A nanobody against a fructose phosphotransferase

The surface covered by the nanobody lay on protein-N(pi)-phosphohistidine--D-fructose phosphotransferase, where a helix presented a phenylalanine among charged side chains, with loops alongside. Structures and binding outcomes alike were computed from modelled interfaces, and none was measured. Residues were numbered sequentially along each chain, without an antibody numbering scheme.

The target sequence was: MTTRAGRDEIQPFSSERNLHIVAVTACATGVAHTYMAAEQLEKLAKQYHFAIKIETQGVLGLKNPITDKDIFESELAIIASDITIDNPSRFDGCRILNVCINSLLLKPAEVIAAMRKSLNLPRGNVIDL

The starting nanobody was: QVQLVESGGGLVQAGGSLRLSCGASGTNVSIQYAGWYRQASGKQRELVASIDEDGGTNYADSVKGRFTISRDNAKNTVYLQMNSLKPEDTAVYYCKARILSGGAYDDYWGQGTQVTVSS

Computed backbone of the complex, before any changes:
Amino acid sequence: MTTRAGRDEIQPFSSERNLHIVAVTACATGVAHTYMAAEQLEKLAKQYHFAIKIETQGVLGLKNPITDKDIFESELAIIASDITIDNPSRFDGCRILNVCINSLLLKPAEVIAAMRKSLNLPRGNVIDL
Amino acid sequence: QVQLVESGGGLVQAGGSLRLSCGASGTNVSIQYAGWYRQASGKQRELVASIDEDGGTNYADSVKGRFTISRDNAKNTVYLQMNSLKPEDTAVYYCKARILSGGAYDDYWGQGTQVTVSS
């Protein structure tokens, strides 16, 4: 199957299979948006061939927490949130990509482009999409 | 220039012990996170133990109770005490550290040291 129409060739982030991304999704008003964001991130990880672990923070509480081990192994943290996430200082010193949930759902190609940009910058950089 | 220098690998009989060391060289360096990984022949590299800036630790299930990670911030050194070694612990062991130097964070890997546990 060739690349999709109207788009450049889908390129993996790395020829190595150990690119690890961590993410947090959080929404103040709805569990559904938090899970939709997580599902979108998992879809992108499959499509672009990276490993991802996603913590969700919502009205039902925190699920699948990102640990210090996960952060240590990661190359980039994606904060897909409409609110301030719990314990944001744990990501100090990481590459951080901030994006609102709506942009992640509607503009995933821009998120991928921002991820590529962030991975080419030193650790500690923060990109607000 | 920051480097990680590893020592302590070697050949040991099952039931024995080894202590791995990983020292960060350089002036004004600070280890944020550090960990030990291992890779056995034909297998994927796995995290064995990690230690954060505050001394919190994490271990792979296969080594809990036998291995202990520790750090000495004054020496910028991280240790892995490996007790009750088994043949399945045979692997190349790598140190990885996230280090603040000159106001910037970077990740560093050691060169790897072979640990061989004979039965």
């Amino acid at each position: 199957m060739t690349t999709r129409a109207g788009r450049d060739e889908i390129q993996p982030f790395s020829s190595e299979r150990n690119l690890h991304i961590v993410a947090v999704t959080a929404c103040a008003t709805g569990v559904a948006h938090t899970y939709m964001a997580a599902e979108q991130l998992e879809k992108l990880a499959k499509q672009y061939h990276f490993a991802i672990k996603i913590e969700t923070q919502g009205v039902l509480g925190l699920k699948n927490p990102i640990t210090d081990k996960d952060i240590f192994e990661s190359e980039l943290a994606i904060i897909a949130s409409d609110i301030t996430i719990d314990n944001p200082s744990r990501f100090d010193g990481c590459r951080i990509l901030n994006v609102c949930i709506n942009s992640l759902l509607l503009k995933p190609a821009e998120v991928i482009a921002a991820m590529r940009k962030s991975l080419n910058l030193p650790r500690g950089n923060v990109i607000d999409l | 220039q920051v480097q990680l220098v590893e020592s302590g690998g070697g050949l040991v009989q099952a039931g024995g012990s080894l202590r791995l060391s990983c020292g960060a060289s350089g002036t004004n360096v600070s280890i944020q996170y550090a960990g030990w990984y291992r890779q056995a022949s034909g297998k994927q590299r796995e995290l064995v133990a990690s230690i954060d800036e505050d001394g919190g630790t994490n271990y792979a299930d296969s080594v809990k109770g036998r291995f202990t990670i520790s750090r000495d911030n004054a020496k910028n050194t991280v240790y892995l005490q490996m007790n009750s070694l088994k043949p399945e612990d045979t692997a190349v062991y790598y140190c990885k550290a996230r280090i603040l130097s000159g106001g910037a964070y970077d990740d560093y890997w050691g060169q790897g040291t072979q640990v061989t546990v004979s039965s």

At the outset, binder Y33, Y37, L47 and K96 surrounded target F72, while binder K96 and R98 hydrogen-bonded to the target backbone at and around it. Each step applied edits to the template, meaning the best design up to that point.

With Y33I, N58D and Y105F swapped in, the nanobody was predicted to bind much like the starting template. Originally, Y33 in CDR1 had rested against target D68 and F72, N58 in CDR2 against target K69, and Y105 in CDR3 against target G93 and R123. The variant could not be placed reliably, so its contacts offered no explanation, and the template stayed.

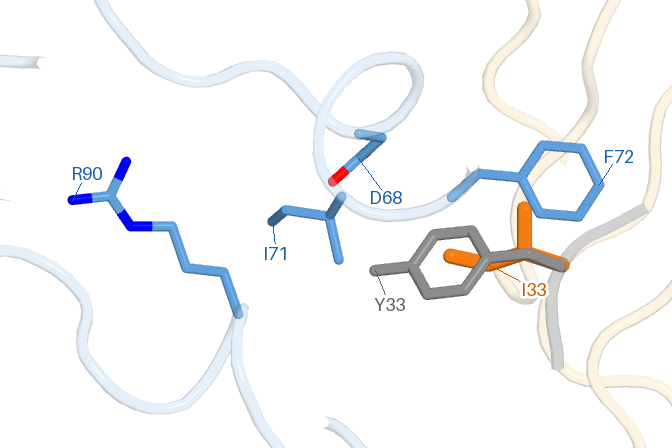
Y33I is overlaid on the earlier pose, with the old side chain in gray, the new one in orange and target D68, I71, F72 and R90 in blue. Dashes in these pictures mark polar contacts in a single prediction; the text counts only contacts that most of the models share.

Under the K96N, Y105T and D107G variant, predicted interaction with the target was disfavoured. These CDR3 edits removed the lysine bonded to the backbone of target F72, the ring against target R123, and the salt bridge to that arginine. Shorter side chains plausibly lacked the reach, although no dependable pose confirmed this. The edits were discarded.

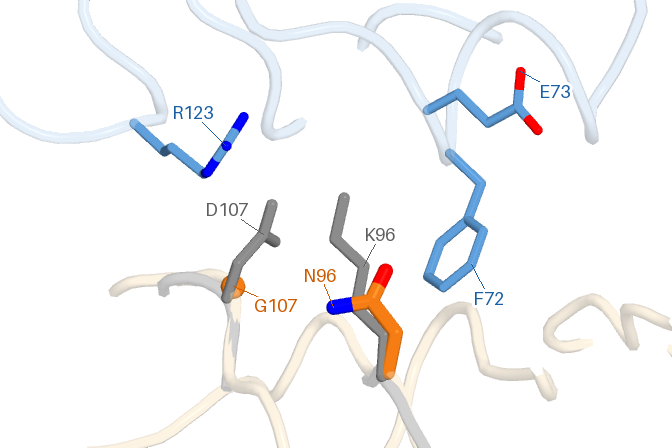
K96N and D107G are overlaid on the earlier pose near target F72, E73 and R123.

Swapped into the template, S50E and D52N impaired modelled binding and were dropped. In CDR2, S50 had only grazed target K69, while D52 lay against the similarly charged target D68. Removing that repulsion and offering the lysine an acid looked chemically reasonable, and with the variant's placement uncertain, the loss went unexplained.

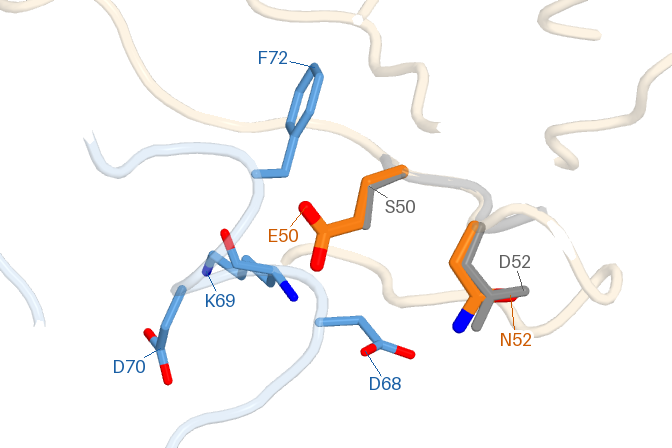
D52N and S50E are overlaid on the earlier pose near target D68, K69, D70 and F72.

With S50A, R98Y and Y105R, the nanobody ended up a weaker predicted binder, and the template stood. Binder R98 had hydrogen-bonded to the backbone of target I71, F72 and S74, an arrangement that tyrosine could hardly reproduce. An arginine at binder position 105 might also have repelled target R123. Neither inference could be checked against a trustworthy pose.

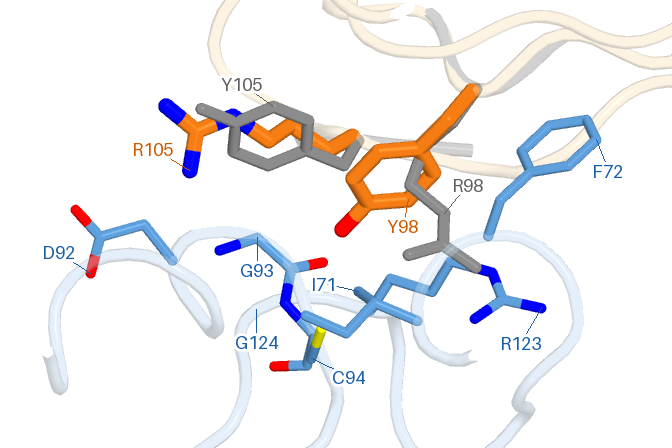
R98Y and Y105R are overlaid on the earlier pose near target I71, F72, G93 and R123.

Under Y33I and D107I, computed interaction was favoured, and the variant became the template. Binder I33 kept the tyrosine's contacts with target D68 and F72 and added K69, while binder position 107 exchanged its salt bridge with target R123 for packing against F72 and lost an acid near target E75. Branched hydrocarbon probably suited the exposed ring, though neither edit was isolated.

The pose also shifted. Binder Q32 moved its hydrogen bond from target D92 to D68, and binder S50 and the G56 backbone bonded to target E73 and K69, respectively. Binder Y37 left target F72, and binder L47 left target K69.

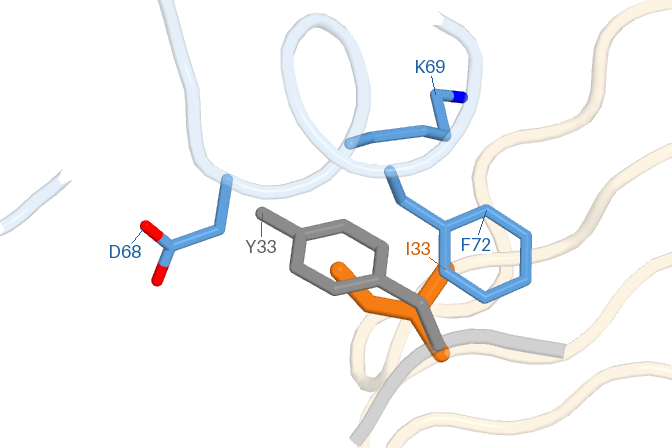
Y33I is shown with target D68, K69 and F72, the old binder overlaid on the new pose.

Introduced into this template, Q32H and K96Y severely impaired predicted binding and were rejected. Binder Q32 had hydrogen-bonded to target D68, and binder K96 had lain along target F72 while bonding to its backbone. Rigid rings may have been unable to copy these flexible donors, but the variant had no credible pose to inspect.

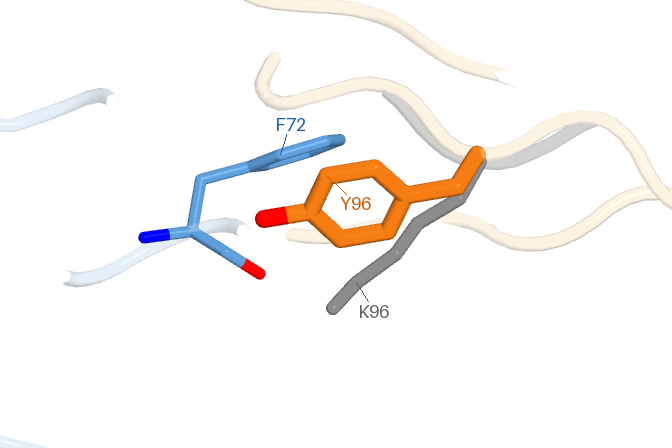
K96Y is overlaid on the earlier pose beside target F72.

With N58D and Y105F swapped in, the nanobody was expected to bind about like the template, which was retained. Binder D58 formed a salt bridge with target K69 in place of the asparagine's hydrogen bond to target E73, and binder F105 brushed target D92 and G93. As the pose moved, binder R98 bonded to the backbone of target R90, but the bonds from binder S50 and G56 disappeared. Gains and losses may have cancelled.

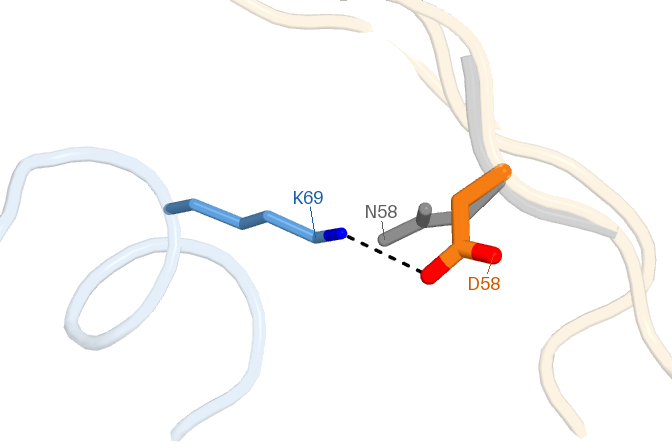
N58D is shown with target K69, the old binder overlaid on the new pose.

Under Y105F and D106G, modelled interaction was essentially unaffected, and the pair was set aside. Both CDR3 positions went from having no persistent contact to skimming the target loop at G93. In the shifted pose, binder R45 and R98 gained hydrogen bonds to target N18 and R90, perhaps offsetting those lost by binder S50, G56 and N58.

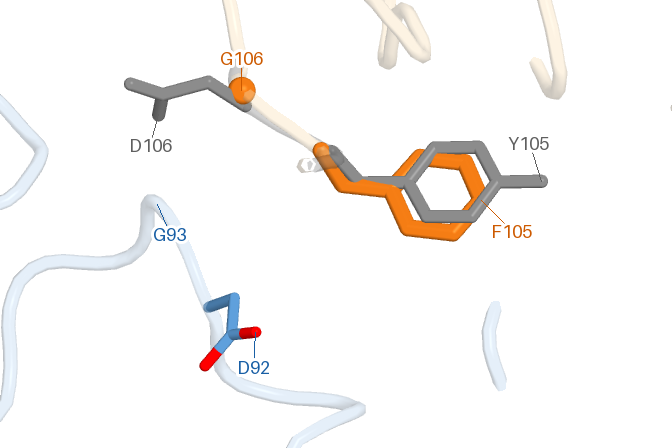
Y105F and D106G are shown with target D92 and G93, the old binder overlaid on the new pose.

Placed in the template, I33S, D52Y and K96I greatly weakened computed binding and were discarded. Serine removed hydrocarbon beside target F72, tyrosine removed the acid that by then paired with target K69, and the isoleucine side chain could not bond to the target backbone. Any of these could have mattered, and no reliable pose distinguished them.

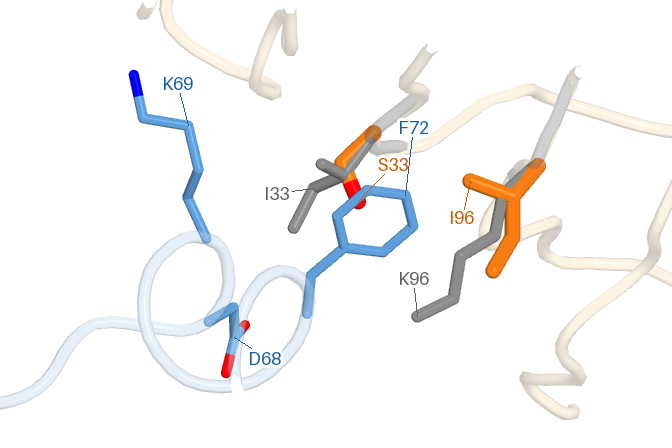
K96I and I33S are overlaid on the earlier pose near target D68, K69 and F72.

With Q32N, A104R and D106G, the nanobody ended up a stronger predicted binder, and all were carried forward. The shorter N32 in CDR1 kept the hydrogen bond to target D68 and also packed against it. Binder R104 found no lasting partner, and binder G106 lightly met target D92 and G93. The pose shifted so that binder R98 bonded to the backbone of target R90, although binder E53 approached the like charge of target D68 and binder S50, G56 and N58 lost their hydrogen bonds. Since D106G had accompanied a similar shift without benefit, the closer fit of N32 was a plausible but unproven contributor.

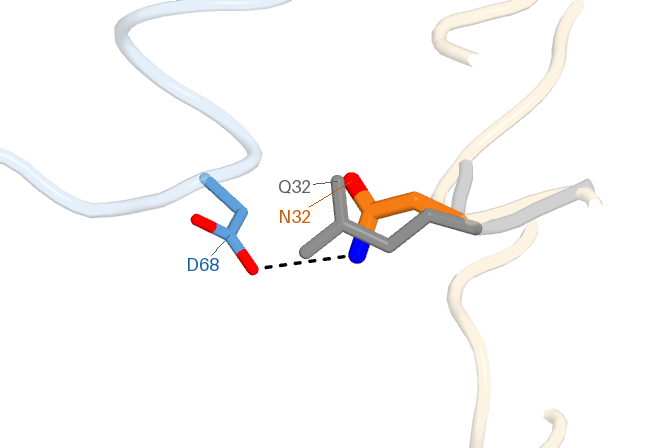
Q32N is shown with target D68, the old binder overlaid on the new pose.

Under R98N and G106Y, predicted interaction was strongly disfavoured, and the template was kept. Binder R98 had linked a salt bridge with target D68 to a backbone bond at target R90, a span probably beyond a short, neutral asparagine. Tyrosine might also have crowded target D92 and G93, though the variant's position remained unresolved.

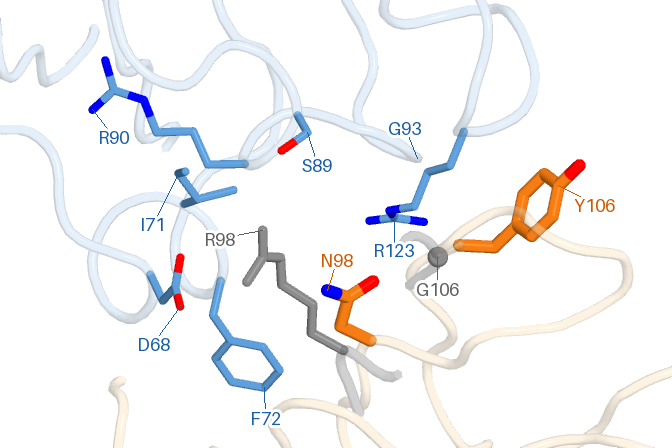
R98N and G106Y are shown with target D68, F72, R90, G93 and R123.

Swapped into the template, N58D and R104A left modelled binding about the same and were not adopted. Binder D58 turned a marginal contact into a salt bridge with target K69, but also sat near the acidic target E73, which may have offset the attraction. Binder position 104 made no sustained contact with either side chain, suggesting that its arginine contributed little.

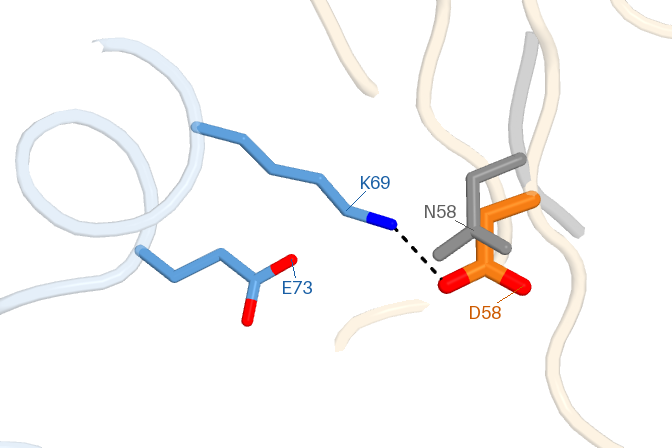
N58D is shown with target K69 and E73.

With N58I and K96R, the nanobody became a far weaker predicted binder, and both edits were dropped. Binder N58 had scarcely reached target K69 and E73, whereas binder K96 had both packed and hydrogen-bonded at target F72. Arginine preserved the charge, but its broader tip may have fitted poorly there, close to target R123. No secure pose emerged, and the isoleucine could have shared responsibility.

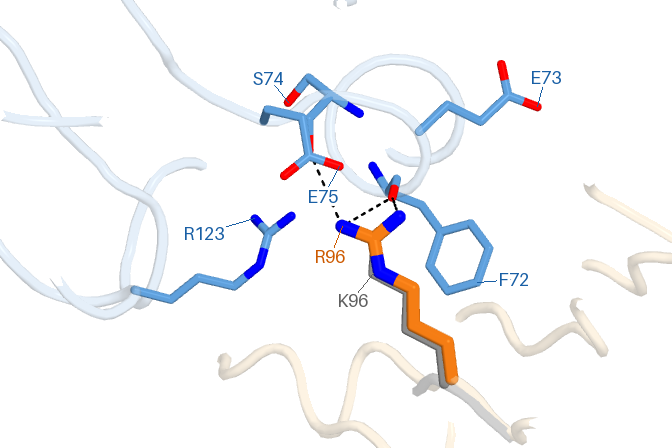
K96R is shown with target F72, E73, S74, E75 and R123.

Under A34P and R98K, computed interaction was heavily disfavoured, leaving the template unchanged. Lysine lacked the branched head with which binder R98 had engaged target D68 and R90 together. Proline, replacing an alanine at the fringe of target F72, could also have distorted the backbone beside binder I33. Without a convincing pose, both explanations remained tentative.

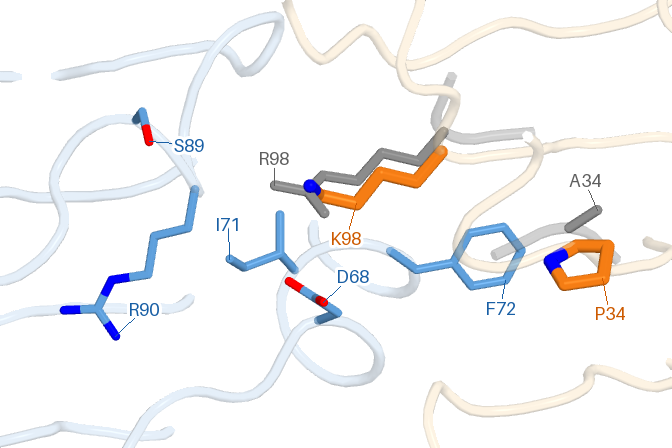
R98K and A34P are shown with target D68, I71, F72, S89 and R90.

Introduced together, V29I and Y105F boosted predicted binding and entered the template. Position 29 in CDR1 made no stable target contact before or after, and binder F105 grazed target S89, D92 and G93 just as the tyrosine had. The contacts therefore did not explain the gain. Earlier variants containing Y105F had shown no benefit, but their different backgrounds prevented crediting V29I alone.

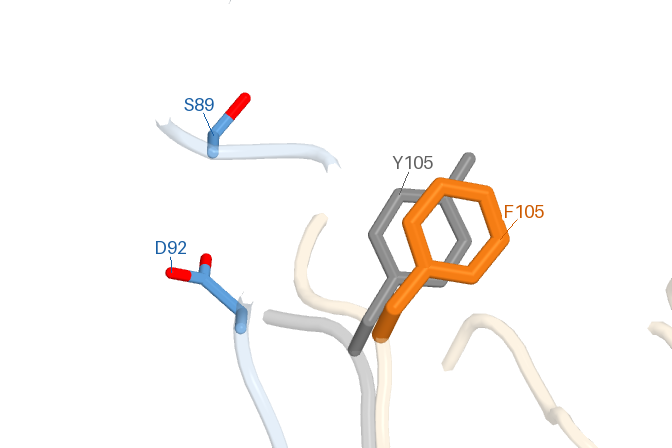
Y105F is shown with target S89 and D92.

With A34Y and F105L swapped in, the nanobody was predicted to bind far more weakly, and the edits were rejected. Binder Y34 remained at the margin of target F72, while binder L105 kept the faint contacts of the phenylalanine and added one with target R90. Such small differences did not account for the loss, although a bulky residue at position 34 might have strained the nanobody itself.

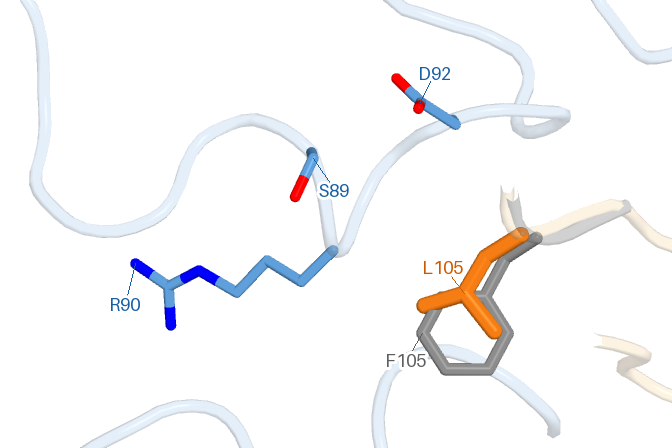
F105L is shown with target S89, R90 and D92.

Under S50D, R104K and G106A, modelled interaction was disfavoured, and the template stood. Binder D50 gained a salt bridge with target K69 but lay near the like charge of target E73, while binder K104 and A106 stayed peripheral. Framework residues Y37 and L47 lost their packing against target F72 and E73, respectively. Those losses and the repulsion may have outweighed the new charge pair.

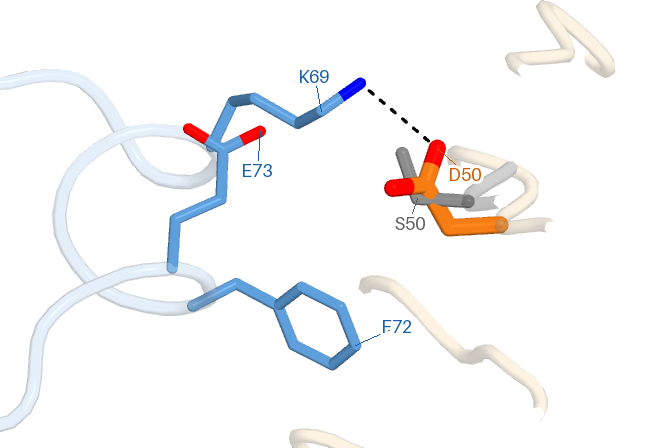
S50D is shown with target K69, F72 and E73.

The best design overall carried V29I, Q32N, Y33I, A104R, Y105F, D106G and D107I. It was predicted to bind far better than the starting nanobody, with moderate confidence in its interface.

Its sequence was: QVQLVESGGGLVQAGGSLRLSCGASGTNISINIAGWYRQASGKQRELVASIDEDGGTNYADSVKGRFTISRDNAKNTVYLQMNSLKPEDTAVYYCKARILSGGRFGIYWGQGTQVTVSS

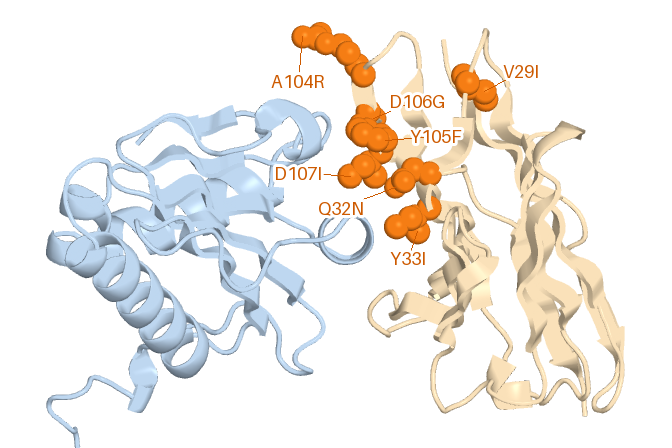
The final complex is shown with the target in pale blue, the binder in pale orange and the side chains that differ from the start as orange spheres.

Taken together, the predictions favoured nonpolar packing around target F72, flanked by well-placed polar groups. In the final model, binder I33, Y37 and K96 surrounded that residue, with the lysine also bonding to its backbone. Target D68 was held by a short amide at binder position 32 and an arginine at 98, which also reached target I71 and the backbone of R90. At the edges, binder I107 lay against target R123, binder L47 against target E73, and binder Q44 bonded to target S14.

The predictions argued for keeping binder K96 and R98, since every variant replacing either fared worse, even with the charge preserved, and for keeping alanine at position 34 over proline or tyrosine, although all these edits came with others. They gave no support to adding acids at binder positions 50 or 58, probably because an acid reaching for target K69 could also encounter target E73.